# Side chains at the interface of a minibinder and a DUF861 protein

Our target is a DUF861 domain-containing protein from Pseudomonadota, possibly one domain of a longer chain. The site we are looking at combines strands, loops and a short helix.

Here is the target: MIPFKLDMDRVPLDDWGTPEDIGAQSLGPAPRVAGKILFGTLDSPVSGGLYAATRGRYRVTYPFDEHATLLDGQLALTDEDNGRTVVYGPGDSWIIAAGSTIVWDIRSEGVRKSYLAVSPGAKAA

And here is our starting minibinder, 64 residues long: PSLKEDMESIMRRAYPSLSGERQRVVRDFLAEKAKDPNLSLGYYRGSLRKALGDEAFNMIRIPI

Every structure and effect we discuss is computed, and none is confirmed by experiment.

At the start, the binder's first helix lies against target Trp16, Leu42 and Asp43, while its third meets the region around target Asp21 and Ile22. Its tail runs from target Leu42 toward target Tyr62 and Phe64. We compare each mutant with the parent, meaning the best design so far.

## Pro63Ile

Replacing the binder's Pro63 with isoleucine is expected to hurt. This tail proline rests against target Trp16, Ile37 and Tyr115, and the mutant cannot be placed reliably. Isoleucine is also nonpolar, so the loss may lie in the ring's shape or its restraint of the backbone. We keep proline.

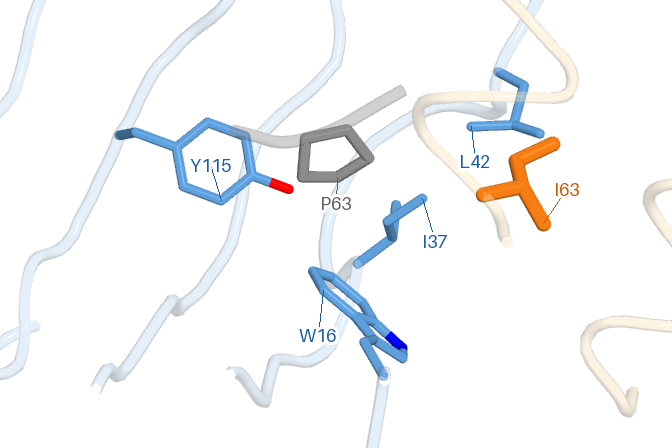
Pro63Ile laid onto the parent's pose, with the old side chain gray, the new one orange, and target Trp16, Ile37, Leu42 and Tyr115 blue. Throughout, dashed lines are the polar contacts of just the one model drawn; the description keeps to bonds found in a majority of the models.

## Leu41Val

In the binder's third helix, Leu41Val is expected to help greatly. Both side chains touch target Trp16 and Asp21, so the contacts alone don't explain the gain. Perhaps the shorter valine lets the helix settle more comfortably. This mutant becomes the parent.

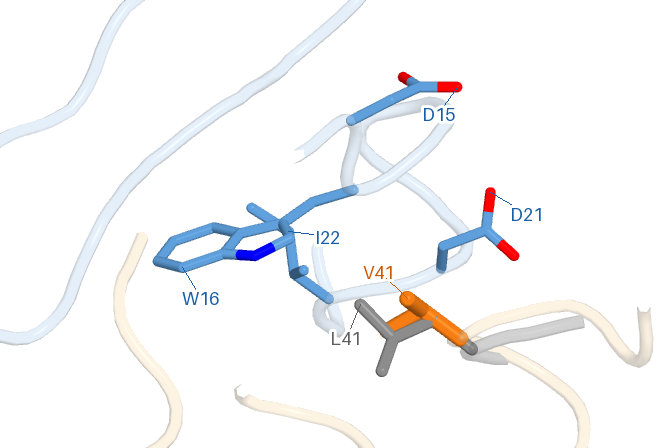
Leu41Val beside target Trp16, Asp21 and Ile22.

## Leu3Trp

We expect Leu3Trp, in the binder's first helix, to hurt badly. Leucine sits against target Trp16 and Leu42, whereas tryptophan leaves the binding arrangement uncertain. Its double ring may fit poorly on this nonpolar patch, and leucine stays.

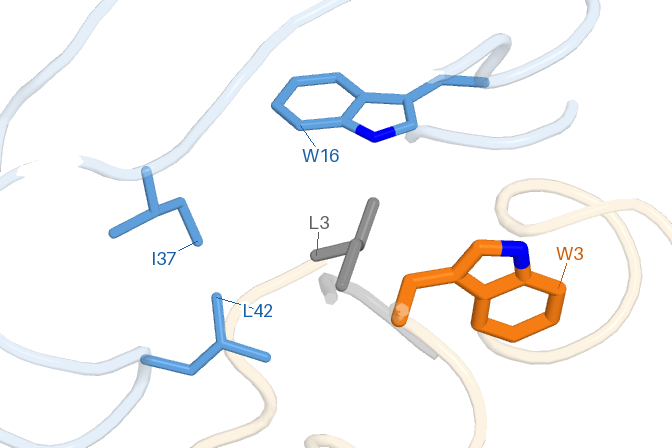
Leu3Trp overlaid on the parent near target Trp16, Ile37 and Leu42.

## Arg13His

Further along that helix, Arg13His is expected to hurt substantially. Arginine makes a salt bridge with target Asp43, and no convincing complex emerges with histidine. Being shorter and mostly neutral, histidine probably cannot maintain the pairing. We retain arginine.

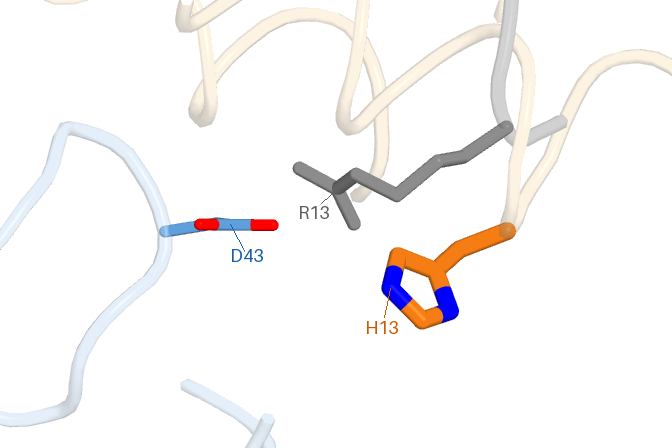
Arg13His overlaid on the parent beside target Asp43.

## Ile60Met

Now to the binder's tail, where Ile60Met is expected to hurt a great deal. Methionine touches target Leu42 and Asp43 just as the parent's isoleucine does, so the contacts offer no explanation. The stiffer, branched isoleucine may steady the loop, and it stays.

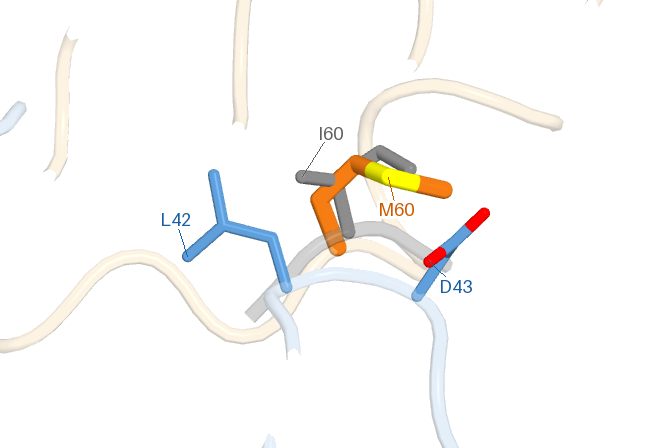
Ile60Met against target Leu42 and Asp43.

## Ser40Met

Just before the binder's third helix, Ser40Met is expected to hurt severely. Serine only grazes target Asp21, yet the mutant has no dependable placement. So light a contact hardly explains that, although methionine might crowd the interface or disturb the start of the helix. We keep serine.

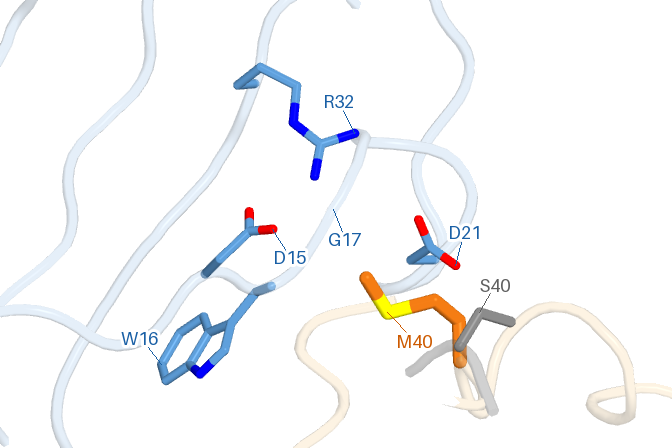
Ser40Met on the parent's pose, near target Asp15, Trp16 and Asp21.

## Arg45Thr

Within the third helix, Arg45Thr is expected to hurt greatly. The binder's arginine lies against target Ile22 and Gly23, a reminder that a long charged side chain also offers packing surface. With threonine the complex becomes uncertain, possibly because it lacks that flexible reach. Arginine remains.

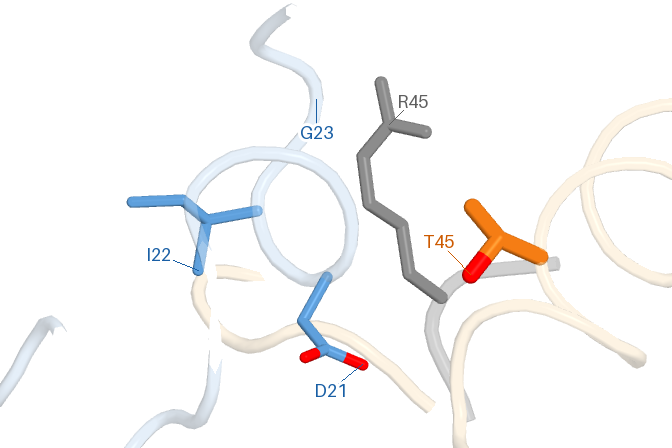
Arg45Thr on the parent's pose, with target Asp21, Ile22 and Gly23.

## Ile64Met

At the binder's C-terminus, Ile64Met is expected to help. Isoleucine contacts target Ile22, Val60, Tyr62 and Phe64, with a backbone hydrogen bond to target Lys113. Methionine gives up Ile22 but keeps the rest, adding contact with the target's Pro63 and a backbone hydrogen bond to target Tyr62. An unbranched chain may settle better into this largely nonpolar patch. The parent now carries Val41 and Met64.

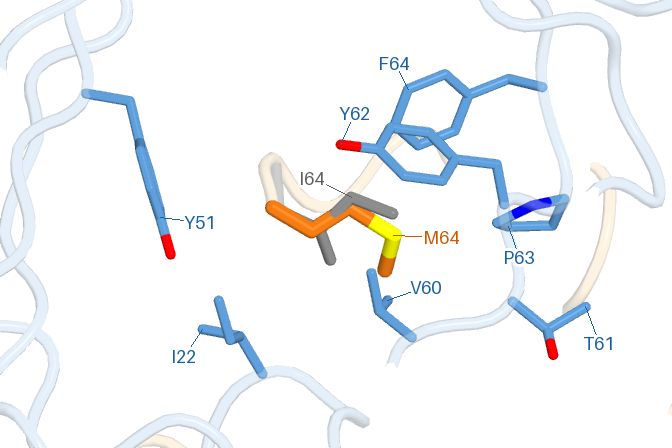
Ile64Met among target Ile22, Val60, Tyr62, Pro63 and Phe64.

## Met64Gln

At the same position, we expect Met64Gln to hurt sharply. Methionine's fit against target Val60, Tyr62, Pro63 and Phe64 gives way to an unreliable arrangement. Glutamine is about as long, which suggests that its polar amide is the problem. We stay with methionine.

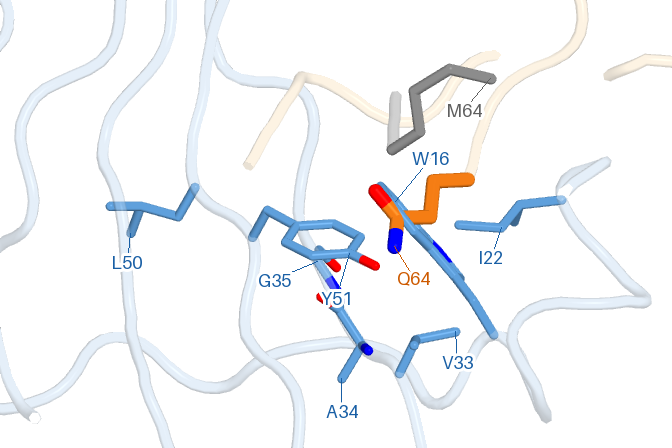
Met64Gln superimposed on the parent, with target Trp16, Ile22 and Tyr51.

## Ile62Arg

Also in the tail, Ile62Arg is expected to hurt badly. The binder's isoleucine meets target Ile22, while the mutant finds no clear position. A long, charged side chain is probably a poor substitute in this hydrocarbon pairing, and isoleucine stays.

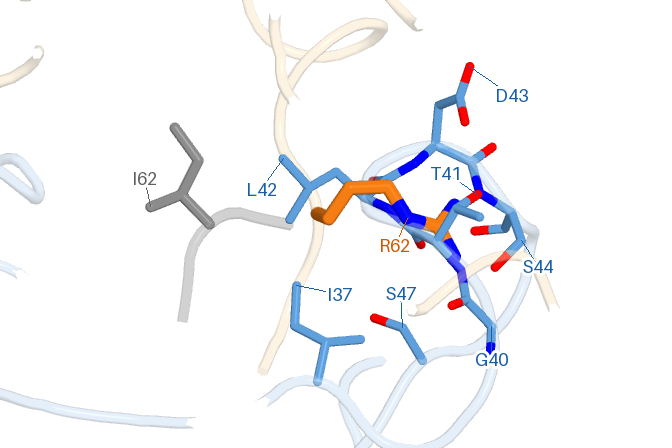
Ile62Arg superimposed on the parent, with target Ile37, Leu42 and Asp43.

## Arg45Phe

Back in the third helix, Arg45Phe is expected to hurt substantially. Arginine covers target Ile22 and Gly23, but with phenylalanine we have no trustworthy contacts. Taken with threonine, this suggests that neither a short side chain nor a rigid ring replaces a long, flexible, charged one. The parent is unchanged.

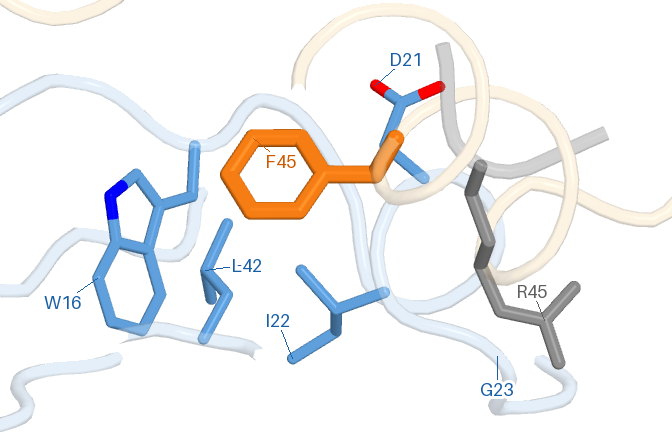
Arg45Phe with target Trp16, Asp21, Ile22 and Gly23.

## Val41His

Changing the binder's Val41 to histidine is expected to hurt severely. Valine nestles against target Trp16 and Asp21, and the mutant's placement is doubtful. Since valine outranks both leucine and histidine, this spot seems to suit something compact and nonpolar. We keep valine.

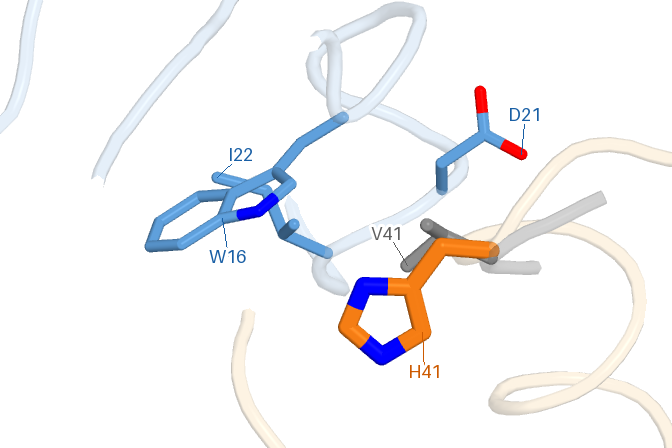
Val41His laid onto the parent beside target Trp16, Asp21 and Ile22.

## Leu3Phe

In the first helix, Leu3Phe is expected to hurt greatly. Where leucine touches target Trp16 and Leu42, phenylalanine yields no credible complex. As with tryptophan, being hydrophobic appears insufficient without a matching shape. Leucine remains.

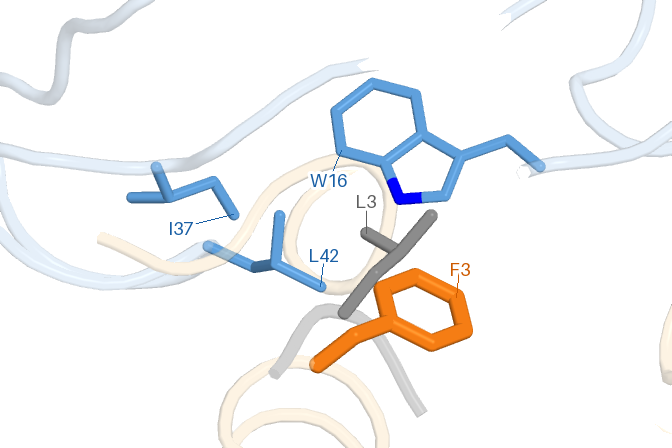
Leu3Phe laid onto the parent near target Trp16, Ile37 and Leu42.

## Leu3Arg

What about Leu3Arg? It is expected to hurt a great deal. Again the binder cannot be placed with assurance, perhaps because arginine brings length and charge to target Trp16 and Leu42. We retain leucine, which is smaller than all three replacements.

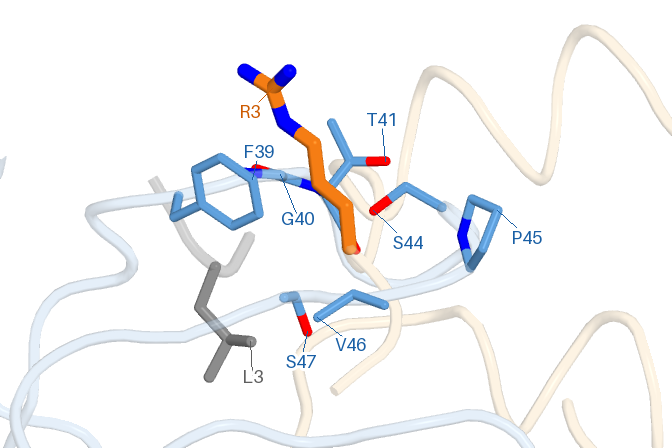
Leu3Arg on the parent's pose, with target Phe39, Thr41 and Ser44.

## Arg61Tyr

In the binder's tail, we expect Arg61Tyr to hurt sharply. Arginine hydrogen-bonds to target Ser119 and to the backbone of target Leu42, Asp43 and Ser44. It also leans on target Asp43, Pro45, Phe64, Ala117 and Val118. Tyrosine gives no reliable arrangement, plausibly because a rigid, neutral ring cannot satisfy a cluster of backbone oxygens. The parent stands.

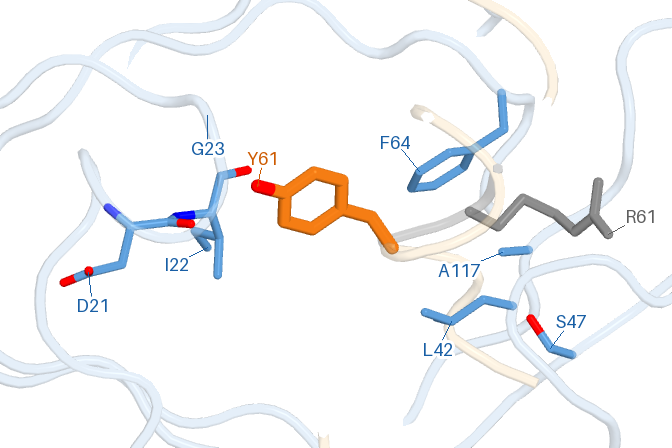
Arg61Tyr overlaid on the parent, with target Leu42, Ser47, Phe64 and Ala117.

## Arg61Lys

At the same position, Arg61Lys is expected to help greatly. Lysine preserves the hydrogen bonds to target Leu42, Ser44 and Ser119, including the main-chain pairing with Leu42, and trades the backbone of target Asp43 for that of Thr41. Its packing shifts from target Asp43 and Pro45 to Val46, Ser47 and Ser119, while Phe64, Ala117 and Val118 stay in contact. The smaller positive tip may fit this loop more snugly. We carry lysine forward.

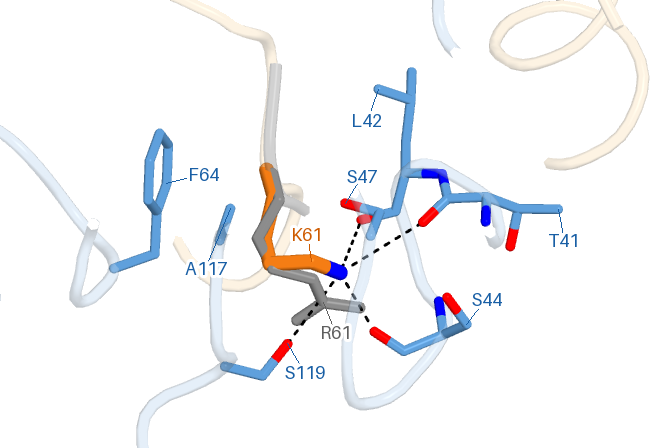
Arg61Lys among target Thr41, Leu42, Ser44, Ser47 and Ser119.

## Leu41Val, Arg61Lys and Ile64Met together

The highest-ranked design combines these three mutations, and its predicted interface is confident and far better than the starting one.

Here is its sequence: PSLKEDMESIMRRAYPSLSGERQRVVRDFLAEKAKDPNLSVGYYRGSLRKALGDEAFNMIKIPM

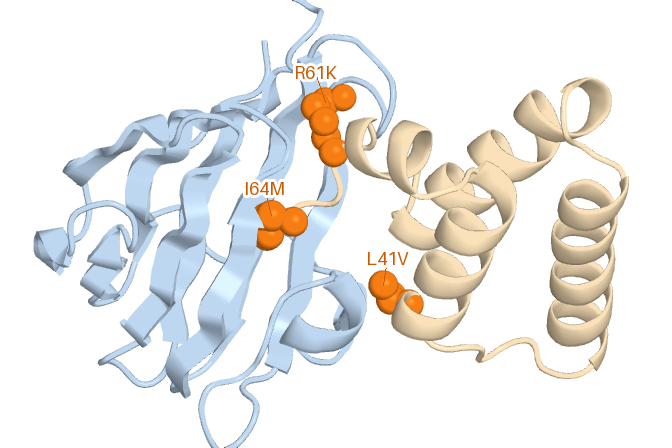
The whole complex, with the target pale blue, the binder pale orange, and binder Val41, Lys61 and Met64 as orange spheres.

So what does this target want? In the binder's tail, the predictions favor Lys61, a slender positive side chain, for the backbone of the target loop around Leu42. They favor flexible, nonpolar Met64 beside target Tyr62 and Phe64, with Ile60, Ile62 and Pro63 retained.

On the binder's helices, they favor aliphatic Leu3 and compact Val41 against target Trp16, Arg13 for target Asp43, and Arg45 across target Ile22 and Gly23. Just before the third helix, they prefer the small Ser40 to methionine.

They disfavor aromatic rings at binder positions 3, 13, 41, 45 and 61, and polar or charged replacements at the nonpolar contacts made by positions 3, 62 and 64.